Refining a minibinder against a Marinomonas acetyltransferase

Our target is a GCN5 family acetyltransferase from an unclassified Marinomonas, possibly just one domain of it. The site spans helices and loops, mixing hydrophobic side chains with charged ones.

The target sequence: MEIRKITEIRSDVQHLLNESDLYMQALYPDESNHMETQSTLLNDSTDLIGIFLEDELAAIGAVKRFKSKDSYGEIKRIYVPEKQRGKGLSKVIMSHLHQFLIQDGIPIARLETGIYQPEAIGLYKSLGYRECEPFGEYQLDPLSIFMVKTLTK

The starting binder, 64 residues long: SEKEEYKKAMRELIALYAEFSEAAEEAAENGDEDGLEEAEEILEMISELIDLMFLFFRKYLSNQ

The binder's first helix lies along the target's Ala26, Leu27 and Pro118, and its second meets the target's Glu19, Leu22 and Tyr23. Every structure and outcome here comes from computation, and none from an experiment. Each variant makes swaps in the best binder so far, the incumbent, and is compared with it.

1. We begin by changing Met10 to Phe in the first helix and Phe57 to Tyr in the second. Met10 touches the target's Leu27, and Phe57 its Gln25 and Ala26. Predicted binding is improved, and this becomes the incumbent. Phe10 reaches the target's Tyr23, Ala26 and Leu27, Tyr57 keeps the old partners, and the binder's Ile14 loses Leu27. The ring at 10 may cover the hydrophobic patch more fully, but we cannot credit either swap alone.

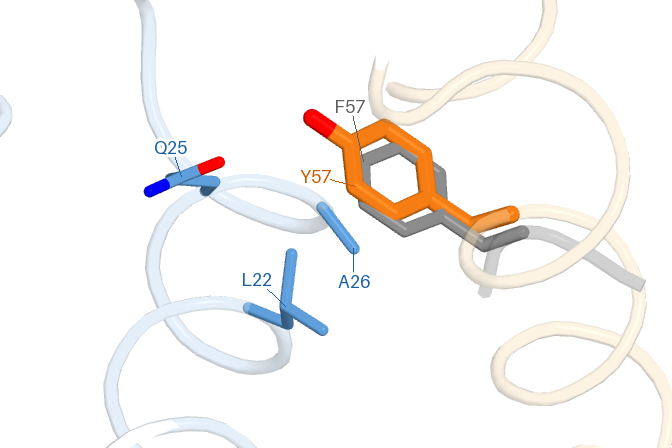
Phe57 to Tyr, with the old side chain gray, the new one orange, and the target's Leu22, Gln25 and Ala26 blue. Only one of the repeated predictions is pictured each time, with dashes for its possible hydrogen bonds; the text counts only contacts that most of the models share.

2. Now Lys7 to Ile. This first-helix lysine hydrogen-bonds to the target's backbone at Gln25 and Tyr28, rests on Ala26 and forms a salt bridge with Asp30. The variant is strongly disfavored by the calculation, and no reliable complex emerges. Isoleucine cannot make those polar bonds, which probably anchor the helix.

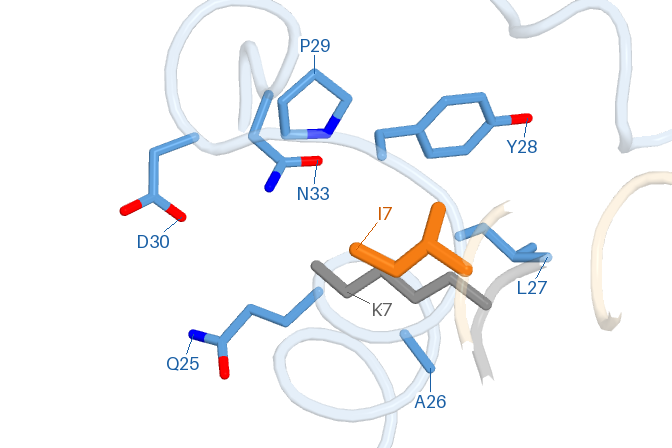
Lys7 to Ile beside the target's Gln25, Tyr28 and Asp30.

3. In the second helix, Phe54 to Tyr alters a ring lying against the target's Leu22 and Tyr23. This is predicted to be severely damaging, leaving the binder's placement uncertain. Perhaps the added hydroxyl lacks room or a bonding partner.

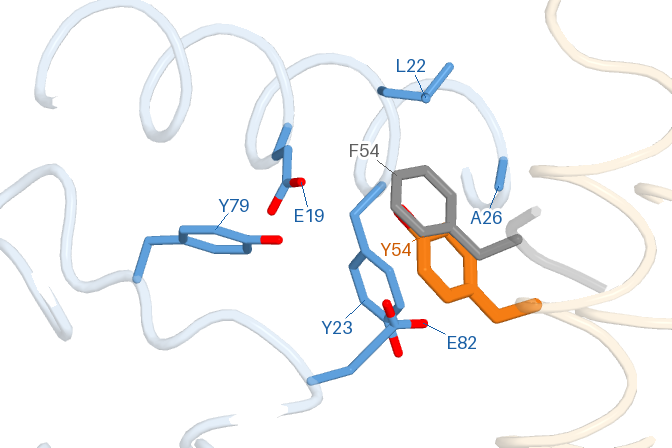
Phe54 to Tyr near the target's Glu19, Leu22 and Tyr23.

4. Next is Lys3 to Arg, early in the first helix, where the lysine has no persistent partner. Predicted binding is essentially unchanged, and the incumbent stays. Arg3 forms a salt bridge with the target's Asp30, but a pair at the rim, probably exposed to water, may add little.

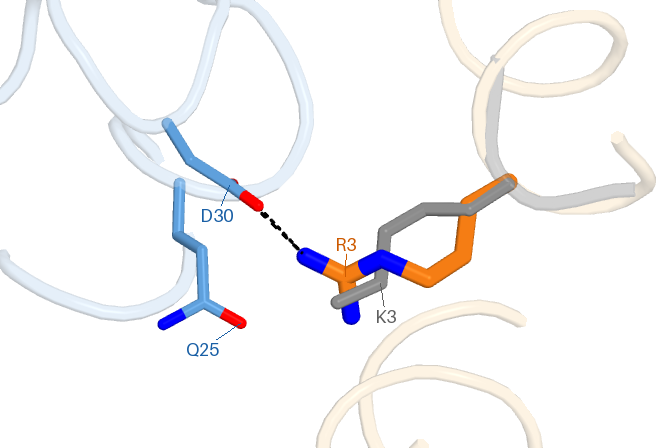
Lys3 to Arg with the target's Gln25 and Asp30.

5. We pair Lys7 to Leu with Tyr57 to Phe. Lys7 bonds to the target's backbone and Asp30, while Tyr57 covers its Gln25 and Ala26. The pair is far inferior by the score and cannot be positioned with confidence. Suspicion falls on losing the lysine, since Ile7 also fares badly and the starting design docks with Phe57.

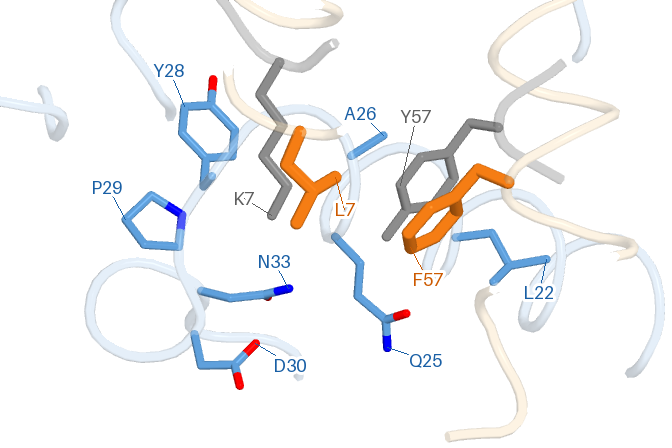
Lys7 to Leu and Tyr57 to Phe near the target's Gln25, Ala26 and Asp30.

6. Tyr57 to Val replaces the ring over the target's Gln25 and Ala26. Predicted binding is sharply reduced, with no dependable arrangement of the chains. Valine is probably too short to cover that surface, and its branched shape suits helices less well.

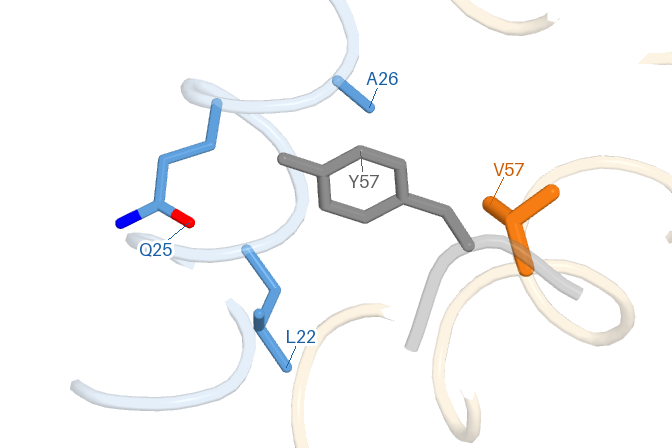
Tyr57 to Val beside the target's Leu22, Gln25 and Ala26.

7. Here we combine Tyr57 to Met with Arg58 to Gln. The tyrosine contacts the target's Gln25 and Ala26, and the arginine leans on its Glu19 in a salt bridge. The combination is predicted to be highly deleterious, and the docking becomes doubtful. Losing the ring would fit the valine result, though either swap could contribute.

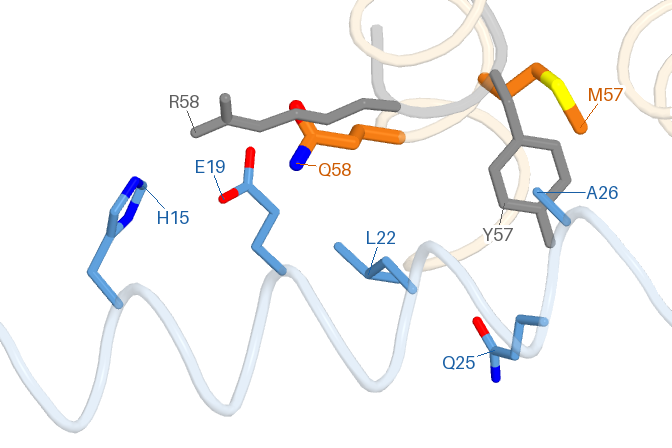
Tyr57 to Met and Arg58 to Gln near the target's Glu19, Leu22 and Gln25.

8. Back in the first helix, we take Arg11 to Gln. The arginine touches the target's Leu27 and Tyr116 and hydrogen-bonds to the Leu27 backbone. The swap is predicted to be neutral, so we keep arginine. Gln11 retains the backbone bond and both touches and hydrogen-bonds to Tyr116, suggesting that a hydrogen-bond donor matters more here than charge.

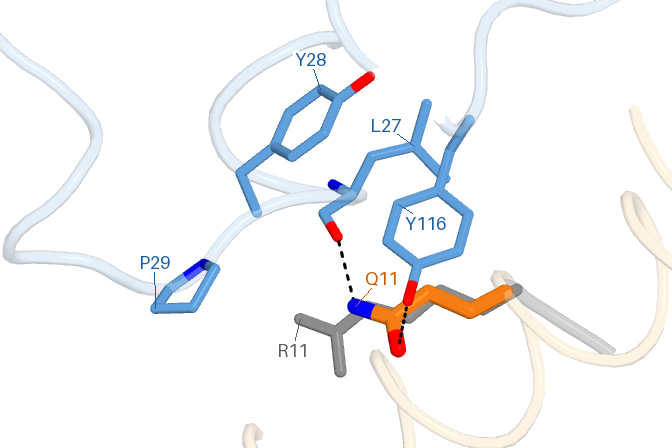
Arg11 to Gln beside the target's Leu27 and Tyr116.

9. Phe54 to His puts a different ring against the target's Leu22 and Tyr23. The calculation disfavors it heavily and finds no convincing binding mode. Histidine is smaller than phenylalanine and tyrosine larger, but both are more polar, so this spot seems to want a nonpolar ring.

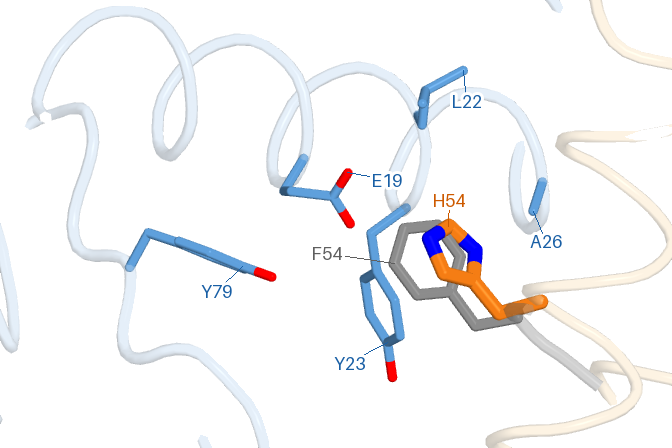
Phe54 to His near the target's Leu22, Tyr23 and Tyr79.

10. Consider Ile50 to Arg in the second helix, where isoleucine only grazes the target's Tyr23. This is predicted to be advantageous, and we carry it forward. Arg50 lies against the target's Glu82 and forms salt bridges with Glu82 and Glu119, while the binder's Ile14 regains Leu27. Engaging two acids apparently outweighs the nearby positive charge of the target's Arg85.

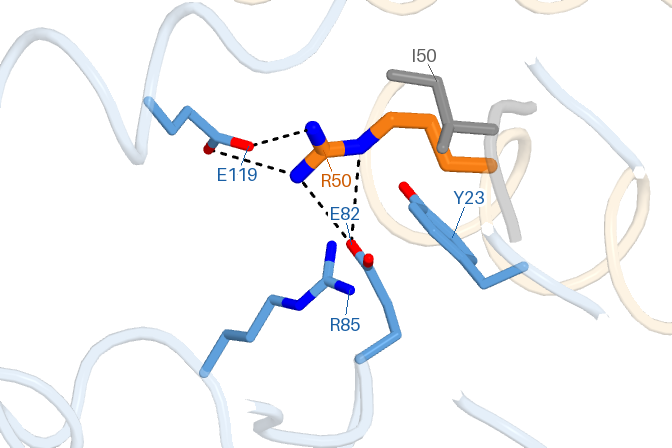
Ile50 to Arg among the target's Tyr23, Glu82, Arg85 and Glu119.

11. Further along, we change Arg58 to Ile. The arginine forms a salt bridge with the target's Glu19 and touches its Leu22. The variant is superior by the score and becomes the incumbent. Ile58 keeps only Leu22, and the binder's Glu4 now sits near the target's like-charged Asp30. The contacts alone do not explain the gain, though a compact hydrophobe may suit Leu22 better.

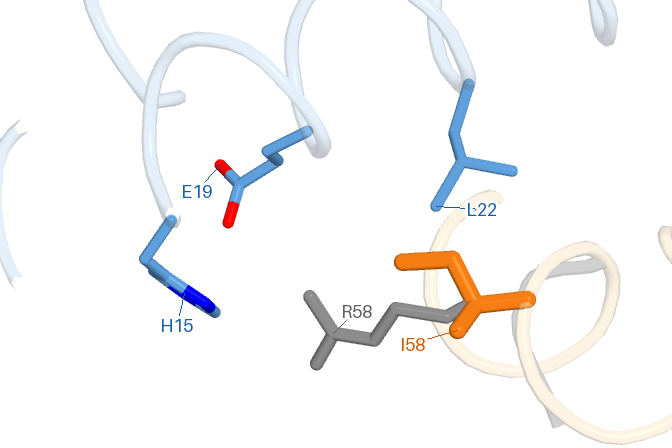
Arg58 to Ile beside the target's His15, Glu19 and Leu22.

12. Ile14 to Glu comes with Ser62 to Ala. Ile14 contacts the target's Leu27 and Pro118, while Ser62, in a loop, just brushes its Leu22 and Gln25. Predicted binding is about the same, and neither swap is kept. Glu14 touches the target's Tyr23 and Leu27 and hydrogen-bonds to Tyr23, but leaves Pro118 and approaches Glu119, so gains and costs may cancel. Ala62 remains marginal.

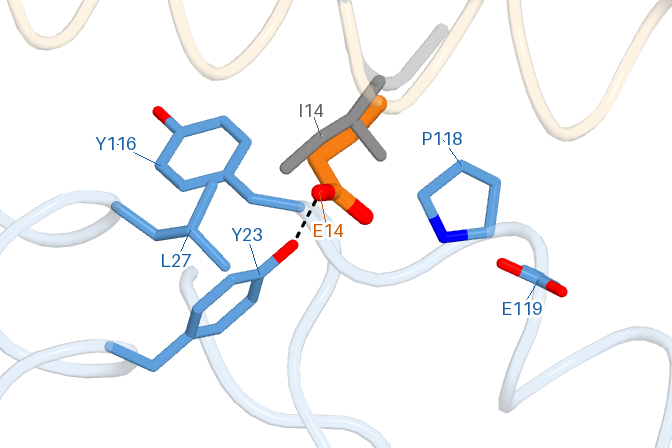
Ile14 to Glu among the target's Tyr23, Leu27, Pro118 and Glu119.

13. We now join Ile14 to Glu with Leu55 to Ala. Ile14 rests on the target's Leu27 and Pro118, and Leu55, in the second helix, has no lasting partner. The pair is predicted to be tolerated, without displacing the incumbent. Glu14 again bonds to the target's Tyr23 near Glu119, and Ala55 stays clear, probably contributing little.

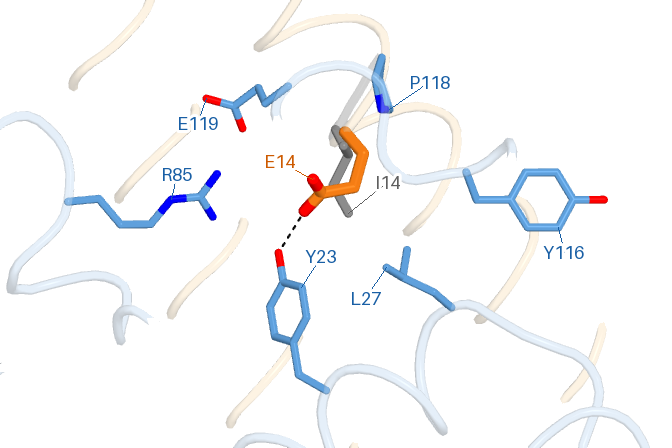
Ile14 to Glu with the target's Tyr23, Leu27, Arg85 and Glu119.

14. Ser47 to Leu replaces a second-helix residue that hydrogen-bonds to the target's Glu82. Predicted binding is greatly reduced. Leu47 loses that bond and hardly reaches the target's Glu119. The binder's Asp51 now lies near the like-charged Glu82, and its first helix gains contacts with the target's Tyr116 and Pro118 while losing some at Tyr28 and Asp30. The lost bond and added bulk plausibly shift the whole interface.

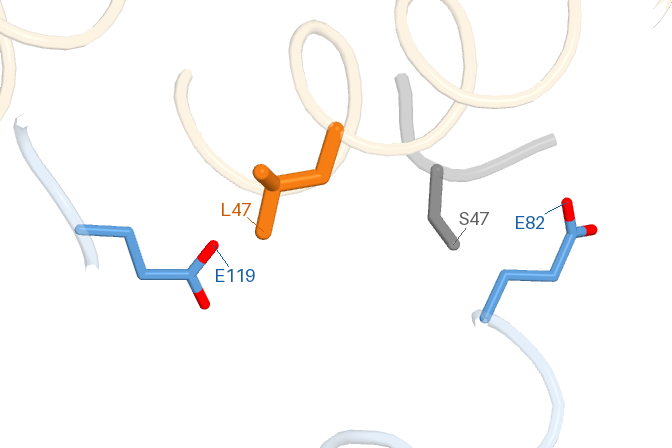
Ser47 to Leu beside the target's Glu82 and Glu119.

15. In the first helix we try Glu4 to Phe and Ala18 to Phe. Glu4 is near the target's Asp30, and Ala18 sits against its Pro118. The variant is predicted to be very damaging, and no trustworthy complex results. A ring at 18 may crowd the proline, although the swaps are not tested separately.

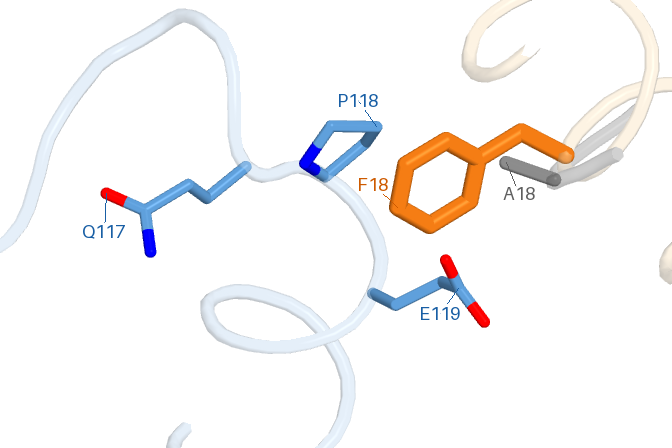
Ala18 to Phe, overlaid on the incumbent's pose, near the target's Gln117, Pro118 and Glu119.

16. Glu12 to Lys reverses a first-helix charge that has no regular contact with the target. The swap is predicted to be neutral and is not retained. Lys12 finds no partner either, which probably explains the indifference.

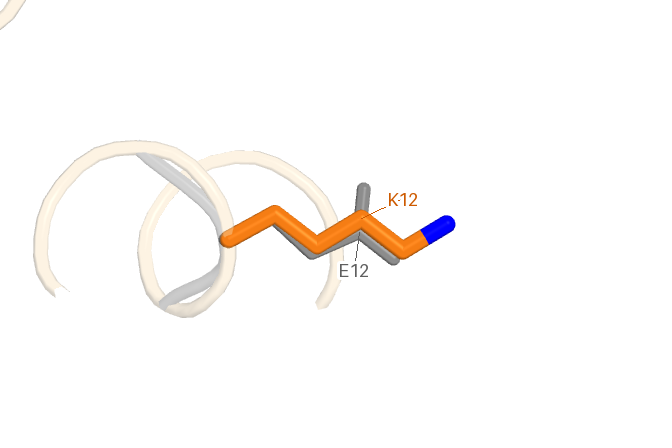
Glu12 to Lys, with no target residue close enough to draw.

17. We combine Ala23 to Ile in the first helix with Glu48 to Ser in the second. Neither residue consistently meets the target. Predicted binding is effectively unchanged, so the incumbent stands. Both replacements remain off the interface, where they presumably have little influence.

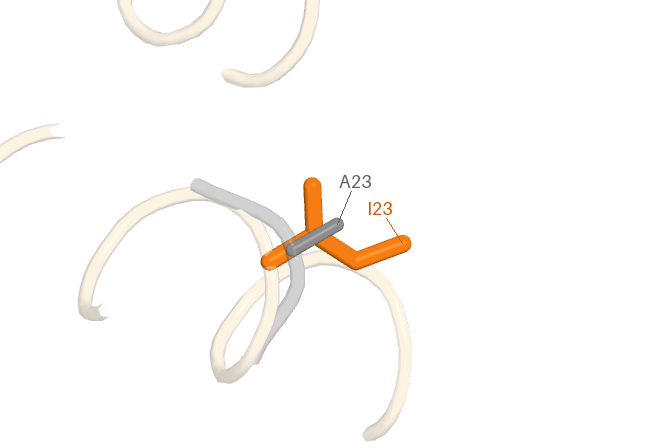
Ala23 to Ile, with no target residue near enough to show.

18. Then comes Glu48 to Ser alone, at a position without a steady partner. It is predicted to be tolerated but offers no advantage, and we leave it out. Ser48 also misses the target, so this charge appears dispensable.

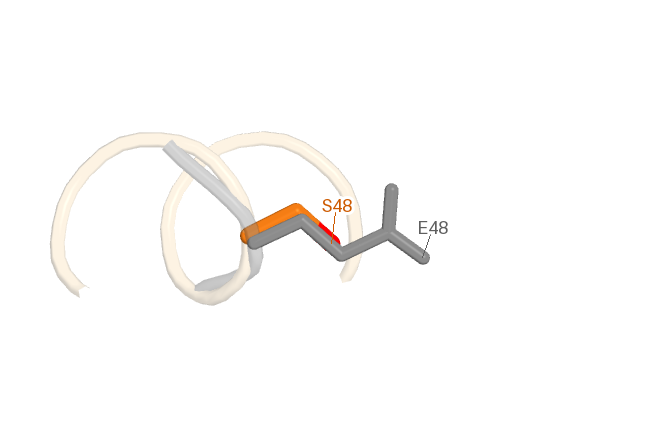
Glu48 to Ser, with no target residue within drawing range.

19. Ile14 to Glu, at the contact with the target's Leu27 and Pro118, is paired with Glu48 to Ser, off the interface. The variant is level with the incumbent by the score and is not adopted. Glu14 again bonds to the target's Tyr23 and nears Glu119. As Ser48 is neutral alone, the trade at 14 appears roughly even.

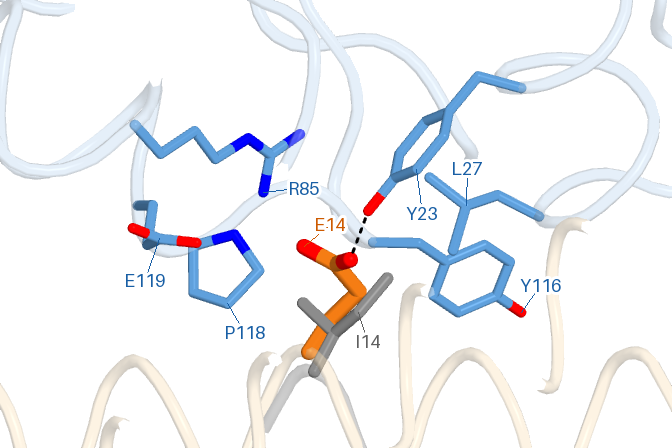
Ile14 to Glu near the target's Tyr23, Leu27, Tyr116 and Glu119.

The best design is therefore variant 11, carrying Met10 to Phe, Ile50 to Arg, Phe57 to Tyr and Arg58 to Ile. The calculation favors it by a wide margin over the start and models its interface confidently.

The final sequence: SEKEEYKKAFRELIALYAEFSEAAEEAAENGDEDGLEEAEEILEMISELRDLMFLFYIKYLSNQ

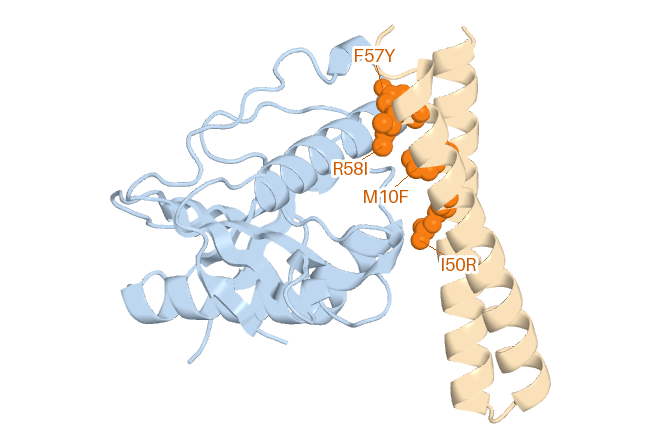
The final complex, with the target pale blue, the binder pale orange and the side chains that differ from the start as orange spheres.

So what does this target want? Around its Leu22, Tyr23, Ala26 and Leu27, the predictions favor hydrophobic cover from the binder: Phe54, an aromatic ring at 57, Ile58 and probably Phe10. Around that patch they favor precisely placed polar groups: Lys7 for the target's backbone and Asp30, Ser47 for its Glu82, and Arg50 between its Glu82 and Glu119. Binder position 11 accepts either hydrogen-bond donor tried, and position 14 accepts isoleucine or glutamate.

The predictions argue against hydrophobic replacements at 7 and 47, more polar rings at 54, losing the ring at 57 and, less certainly, bulk at 18. Swaps away from the interface gain nothing here, and salt bridges have to be judged individually: the calculation favors those from Arg50, is indifferent to the one from Arg3, and prefers isoleucine at 58 despite giving one up.